# Tuning a minibinder against a TIGR03067 domain-containing protein

Our target was a TIGR03067 domain-containing protein from Hyphomicrobiales.

Target sequence: MTRRLRACALALAAFLAGAGDGLAQSPGDTLTRWGLIGTWALDCGQPASGSNGYLSYVRHPGGRVTHERDFGDRRDSNEVQRAQTGRGGALELVVHFAGLGHSRRYTLVMGLDGRIKAIANSRVDGSEVTIRDGRFTANGQEAPWQVRCR

Starting minibinder: QKKKLSDEEAEELINRMMFFYLVYGGFSKDEKDLDEYVDSVLSENGVDKKQSKKLKKIFKKEFFEPNQ

Here is the predicted structure of the unmutated complex.
């Protein structure tokens, strides 16, 4: 019989706020603290489209977070499997894209102006690296900053 | 309404497609899915037919042959 649990659950978390440092925090707690919860786009003044997707991180009961994408003519909802703060205050994020049958790992940074940027992206196993050091591996262009719309 | 994008506008559109398809689309490398996405984005941005063909070729080359 296992505890189930939060990978890092301890006394701090019992009643008050969930996990402490020795415990795995829920995605909801981590993403709220880091500031990712909300809706992001490249241009908040334009409607959702294939070239201006609205990317939301929605907190649910139990500390679950969904990554919800709105491209205007199609929408989906994907589960955030892991979220943790890494070196330099960067956010490590794993999202499962059920419609595609795989998960991807992201590293996000937040600028001083409150914008966010993906500086790394790959499959969870490290294959299919699409962003490295803040640039697309396909063509070397800088990955764009996203603005909070709400 | 169809138009020809400037070089800067075309580069930005390529950048957006890379971002949404590679990073937040999580789309498969199925060429049909990629074709449909790119065609949709070029159409919604009003890009003329000739330039759309050029930009689609550029995007697919960068996507499938990333050793550049």
């Amino acid at each position: 019989m296992t505890r189930r649990l939060r990978a890092c659950a301890l006394a701090l978390a019992a009643f008050l706020a969930g996990a402490g440092d020795g415990l795995a925090q829920s995605p909801g707690d981590t993403l709220t603290r880091w500031g990712l919860i909300g809706t992001w786009a490249l241009d908040c003044g334009q409607p959702a489209s294939g070239s201006n997707g609205y990317l939301s991180y929605v907190r649910h009961p139990g500390g679950r977070v969904t990554h919800e994408r709105d491209f205007g003519d199609r929408r989906d909802s994907n589960e955030v499997q892991r979220a943790q703060t890494g070196r330099g205050g960067a956010l490590e994020l794993v999202v499962h894209f059920a419609g595609l049958g795989h998960s991807r790992r992201y590293t996000l940074v937040m600028g001083l102006d409150g914008r966010i940027k993906a500086i790394a992206n790959s499959r969870v196993d490290g294959s299919e690296v699409t962003i490295r050091d803040g640039r697309f591996t396909a063509n070397g262009q800088e990955a764009p900053w996203q603005v909070r719309c709400r | 309404q169809k138009k020809k994008l400037s070089d800067e506008e075309a580069e930005e559109l390529i950048n957006r497609m890379m971002f949404f398809y590679l990073v937040y689309g999580g789309f498969s490398k199925d060429e049909k899915d990629l074709d449909e996405y790119v065609d949709s984005v070029l159409s919604e941005n009003g890009v003329d037919k000739k330039q759309s063909k050029k930009l689609k070729k550029i995007f697919k080359k960068e996507f499938f042959e990333p050793n550049q």

All structures and binding changes here were computer predictions, not laboratory measurements.

## 1. E62F

We began with E62F, which outperformed the starting design in silico. In the binder's third helix, Glu62 had hydrogen-bonded to the target's loop residue Asn139. The phenylalanine rested against neighbouring Ala138 instead, while the binder's Asn15 picked up Asn139 and Phe136. A nonpolar ring may suit that small methyl group, though the surrounding rearrangement could also have helped. This design became the template, our running best.

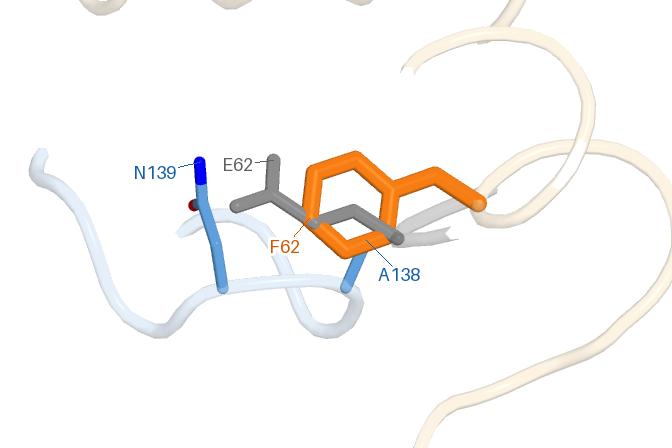
E62F beside target Ala138 and Asn139, with the old side chain gray, the new one orange and target residues blue. Dashes in these pictures mark polar contacts in a single prediction; the discussion ignores those that don't recur across predictions.

## 2. G26L/N45H

With G26L/N45H, the modelled interaction got weaker, so the template stayed. In the loop after the binder's first helix, Leu26 reached target Phe71 but lacked the glycine's backbone hydrogen bond to target Arg69. Binder Phe27 also left that arginine. In the second helix, His45 kept the asparagine's hydrogen bond to target Ser51. Perhaps leucine constrained the loop, but we could not separate the two mutations.

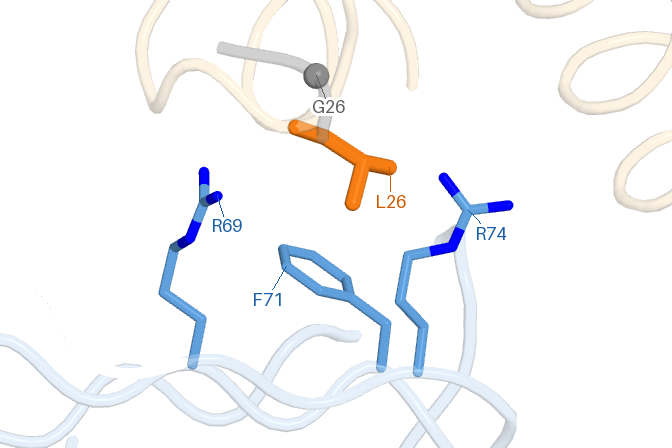
G26L with target Arg69, Phe71 and Arg74.

## 3. F19M/F27N

F19M/F27N gave a predicted loss and was dropped. In the binder's first helix, Phe19 had touched target Leu42, Phe136, Pro144 and Gln146; methionine kept all but Phe136. In the binder's loop, Phe27 had lain along target Arg69, Phe71 and Arg74 through Asp76, whereas Asn27 hydrogen-bonded to target Glu128 instead. Losing either aromatic ring could explain the result.

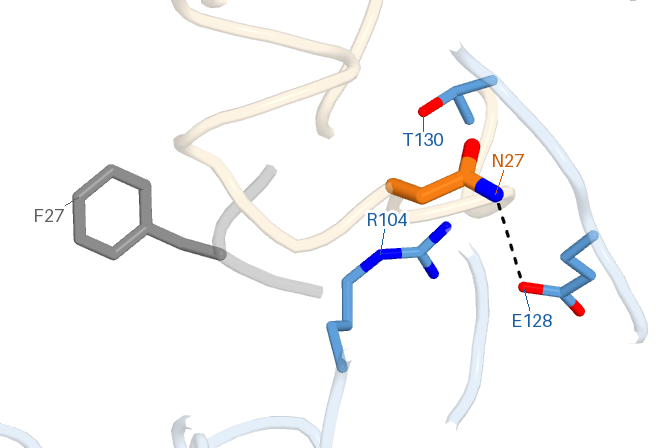
F27N, with the old binder laid onto the new pose, near target Arg104, Glu128 and Thr130.

## 4. F19W/V23K

Next came F19W/V23K, which underperformed badly in silico and was discarded. Binder Trp19 missed target Phe136 despite its larger ring. One helical turn along, Val23 had nestled among target Tyr106, Asn121, Ile131 and Phe136. Lysine reached Ala118 but lost Phe136 and a backbone hydrogen bond to target Arg104. A charge in this largely nonpolar patch was plausibly costly, though the tryptophan may have been too.

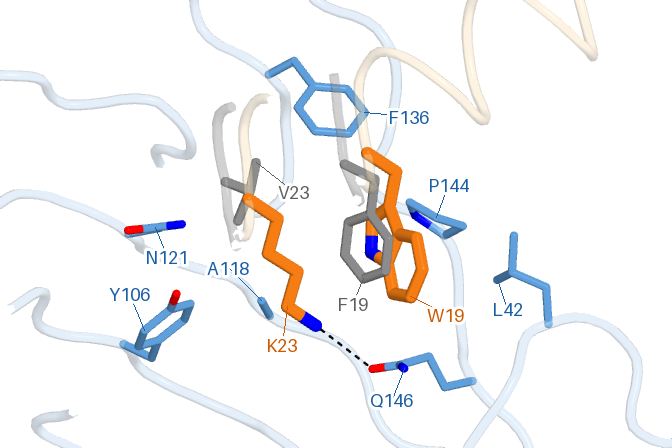
F19W/V23K among target Leu42, Tyr106, Ala118, Asn121, Phe136, Pro144 and Gln146.

## 5. R16K

R16K was predicted to be tolerated, with no gain to carry forward. Like the arginine in the binder's first helix, lysine lay against target Leu42 and Ser51, but it lacked the hydrogen bond to the Ser51 backbone. That bond apparently mattered little when a long, positive side chain remained.

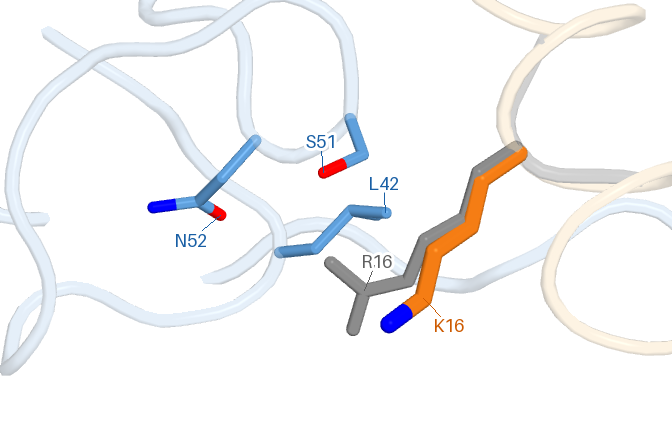
R16K beside target Leu42, Ser51 and Asn52.

## 6. E65K

E65K left the modelled interaction essentially unchanged, and we kept the template. Neither residue at this loop position near the binder's C-terminus made steady contact with the target, which probably explains why reversing the charge did so little.

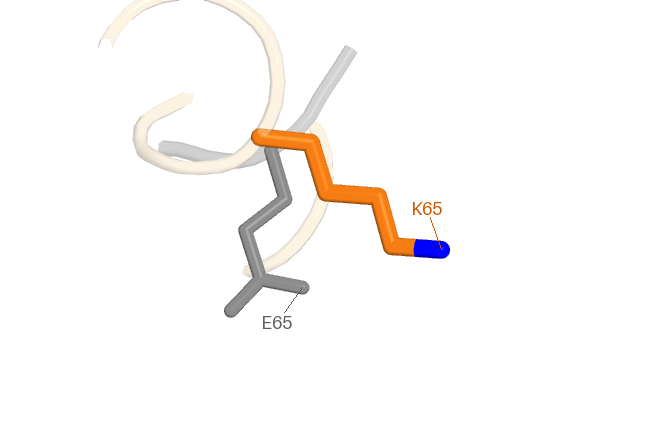
E65K, with no target residue close enough to be drawn.

## 7. F19T

F19T was predicted to be severely damaging and was not kept. Binder Thr19 still touched target Leu42 and Pro144, but no longer Phe136 or Gln146. Binder Phe20 also lost target Leu42, and new contacts from binder Leu22 and Tyr24 did not compensate. This round isolated position 19, suggesting that a small polar side chain could not fill the ring's space.

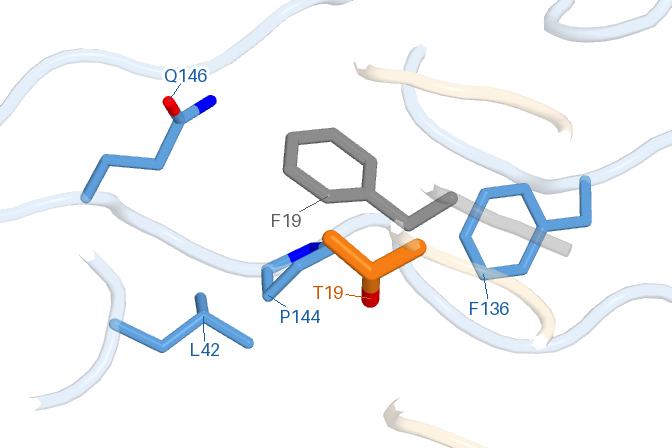
F19T among target Leu42, Phe136, Pro144 and Gln146.

## 8. Y21T/G25P

Y21T/G25P produced a predicted gain and became the new template. Position 21, in the binder's first helix, had no steady target contact before or after. In the following loop, Pro25 preserved the glycine's backbone hydrogen bond to target Arg69 and added contacts with target Phe97, Leu100 and Arg104. The gain came even though binder Gly26 and Phe27 lost Arg69, and binder Asp33 lost its salt bridge to target Arg74. Proline may have filled a nonpolar patch while stiffening the loop, but this round could not apportion the credit.

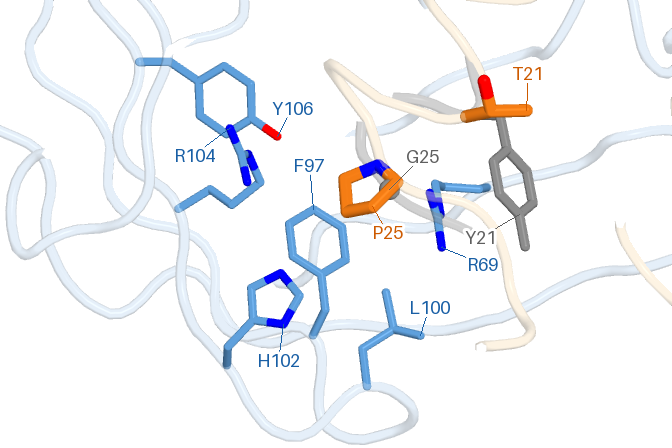
Y21T/G25P with target Arg69, Phe97, Leu100, His102, Arg104 and Tyr106.

## 9. N15M/M18L

N15M/M18L performed about as well as the template in silico and was not adopted. Both positions sat in the binder's first helix. Met15 gave up the asparagine's hydrogen bond to target Asn139, kept Phe136 and Gln141, and reached Pro144. Leu18 touched target Phe136 as methionine had. Added nonpolar contact may have offset the lost hydrogen bonding, which included binder Glu11's bond to target Gln141.

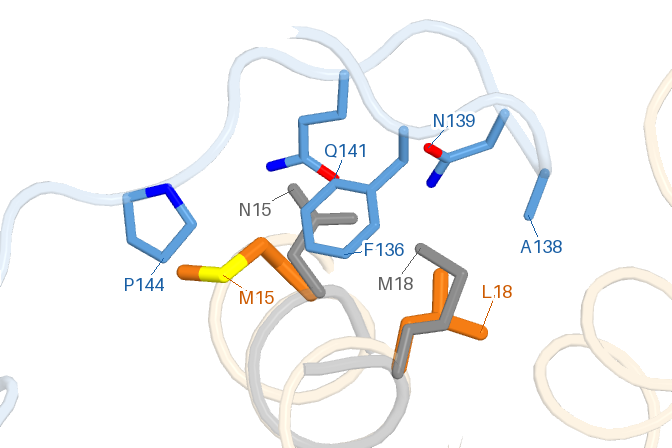
N15M/M18L near target Phe136, Ala138, Asn139, Gln141 and Pro144.

## 10. S40K

For S40K, the predicted effect was negligible, so the template stood. Ser40, in the binder's second helix, had no steady target contact, while lysine formed a salt bridge with target Asp73. An exposed ion pair competes with water, which may be why this one brought no benefit.

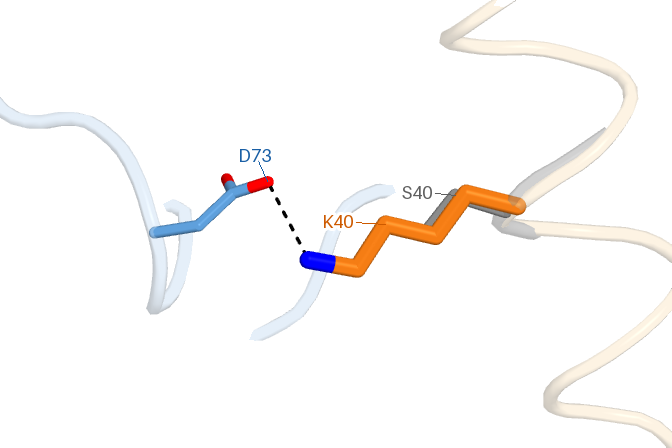
S40K with target Asp73.

## 11. Y24L

The modelled interaction weakened with Y24L, which we set aside. Just past the binder's first helix, Tyr24 had lain against the target's strand residues Leu55, His67 and Tyr106. Leucine retained the backbone hydrogen bond to target Arg69 but lost His67, and binder Phe19 slipped off target Leu42. The longer, flatter tyrosine seemed to cover this sheet better.

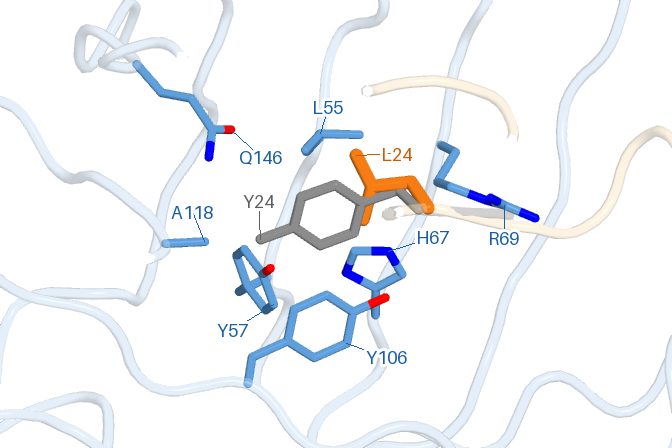
Y24L near target Leu55, Tyr57, His67, Arg69, Tyr106, Ala118 and Gln146.

## 12. P25A

P25A caused a large predicted loss, so proline stayed. In the binder's loop, alanine only grazed target Arg69, Phe97, Leu100 and Arg104, where proline had supplied a backbone hydrogen bond and close packing. This supported proline as the likely source of the gain in round 8, whether through shape, rigidity or both.

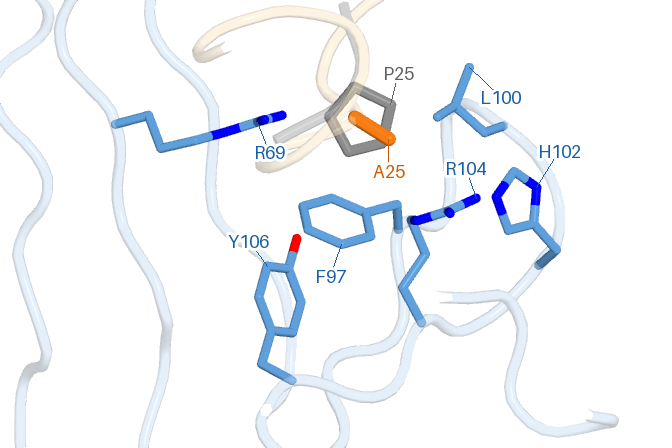
P25A with target Arg69, Phe97, Leu100, His102, Arg104 and Tyr106.

## 13. M18L

On its own, M18L was predicted to be neutral, and the template was retained. Leucine in the binder's first helix met target Phe136 just as methionine had, suggesting that either nonpolar side chain would serve. New contacts from binder Pro66 and Asn67 to target Ala138 made no evident difference.

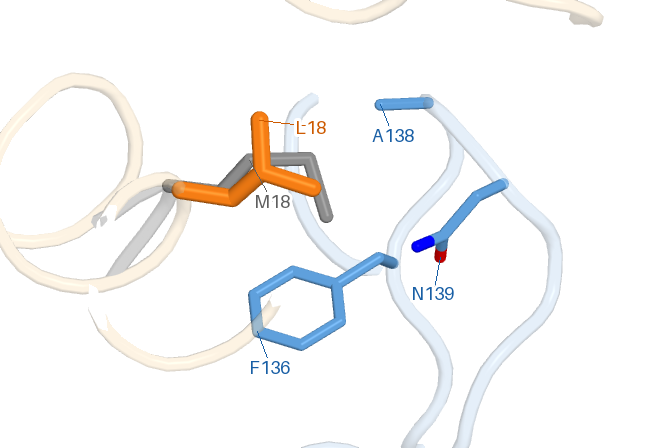
M18L beside target Phe136, Ala138 and Asn139.

## 14. L22A

L22A sharply underperformed in silico and was dropped. Near the end of the binder's first helix, Leu22 had leaned on target Thr130; alanine merely brushed it, along with Arg104 and Asn121. So modest a lost contact did not fully explain the size of the effect. Leucine may also have shielded or supported its neighbours.

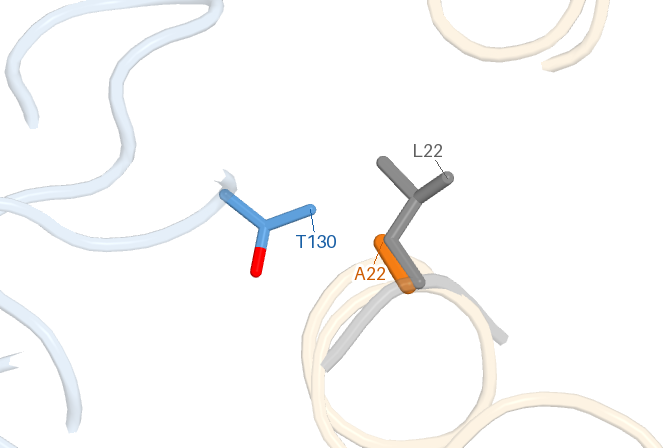
L22A beside target Thr130.

## 15. E11N/R16K

E11N/R16K brought neither a predicted gain nor a loss, leaving the template in place. In the binder's first helix, the shorter Asn11 lost the glutamate's hydrogen bond to target Gln141 and scarcely reached it. Lys16 again touched target Leu42 and Ser51 without the arginine's hydrogen bond. Both bonds appeared dispensable.

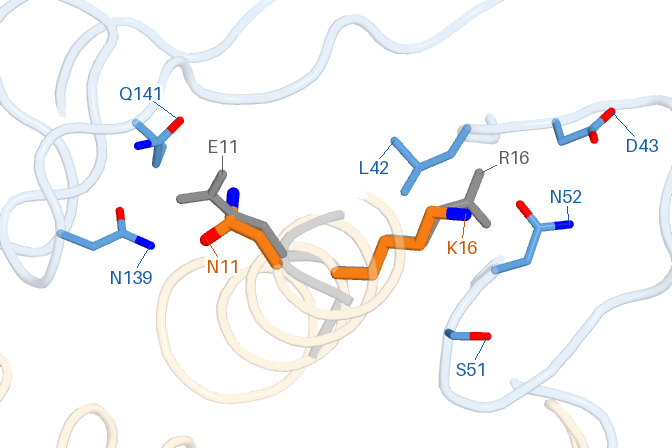
E11N/R16K near target Leu42, Asp43, Ser51, Asn52, Asn139 and Gln141.

## 16. F19H/F20W

F19H/F20W made the modelled interaction much weaker and was not carried forward. Binder His19 lost target Phe136, like every replacement tried there. Next door, Phe20 had fitted against target Leu42, Ser51, Asn52, Gly53 and Phe71; tryptophan lost Leu42 and Asn52. Histidine's polarity, tryptophan's bulk or both may have spoiled the fit.

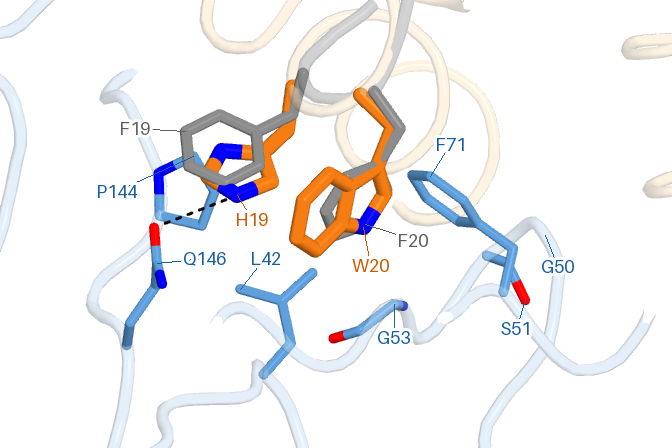
F19H/F20W among target Leu42, Gly50, Ser51, Gly53, Phe71, Pro144 and Gln146.

## What this target wants

The best design was the template from round 8, carrying Y21T/G25P/E62F. It far outperformed the start in silico, with a confidently predicted interface.

Its sequence: QKKKLSDEEAEELINRMMFFTLVYPGFSKDEKDLDEYVDSVLSENGVDKKQSKKLKKIFKKFFFEPNQ

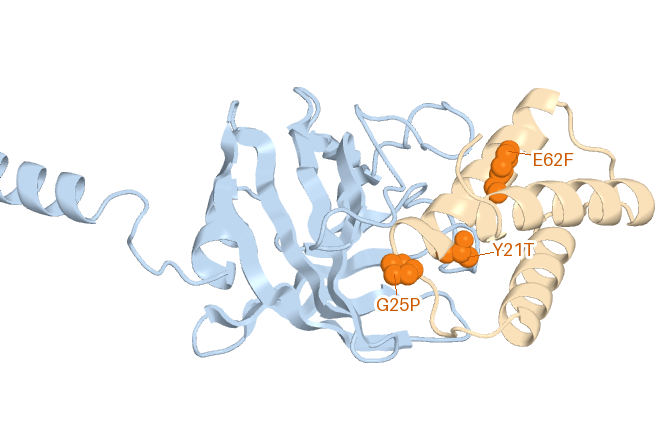
The final complex, with the target pale blue, the binder pale orange and side chains that differ from the start as orange spheres.

The predictions favored a closely fitted, largely nonpolar surface at the end of the binder's first helix and the following loop. Single mutations supported binder Phe19 against target Leu42 and Phe136, binder Leu22 against target Thr130, and binder Tyr24 across target Leu55, His67 and Tyr106. They also supported binder Pro25 against target Phe97, Leu100 and Arg104, with its backbone bonded to Arg69. Farther away, phenylalanine was preferred to glutamate at binder position 62, beside target Ala138.

Binder Phe20, Val23, Gly26, Phe27 and Asn45 also looked worth keeping, though they were changed only in paired mutations. Binder positions 11, 15, 16, 18, 40 and 65 accepted the substitutions tried, and adding a salt bridge or removing a peripheral hydrogen bond made little predicted difference.

Above all, the predictions argued against shrinking the side chains at binder positions 19, 22, 24 and 25. More tentatively, they disfavored putting a charge or an oversized ring into that central patch.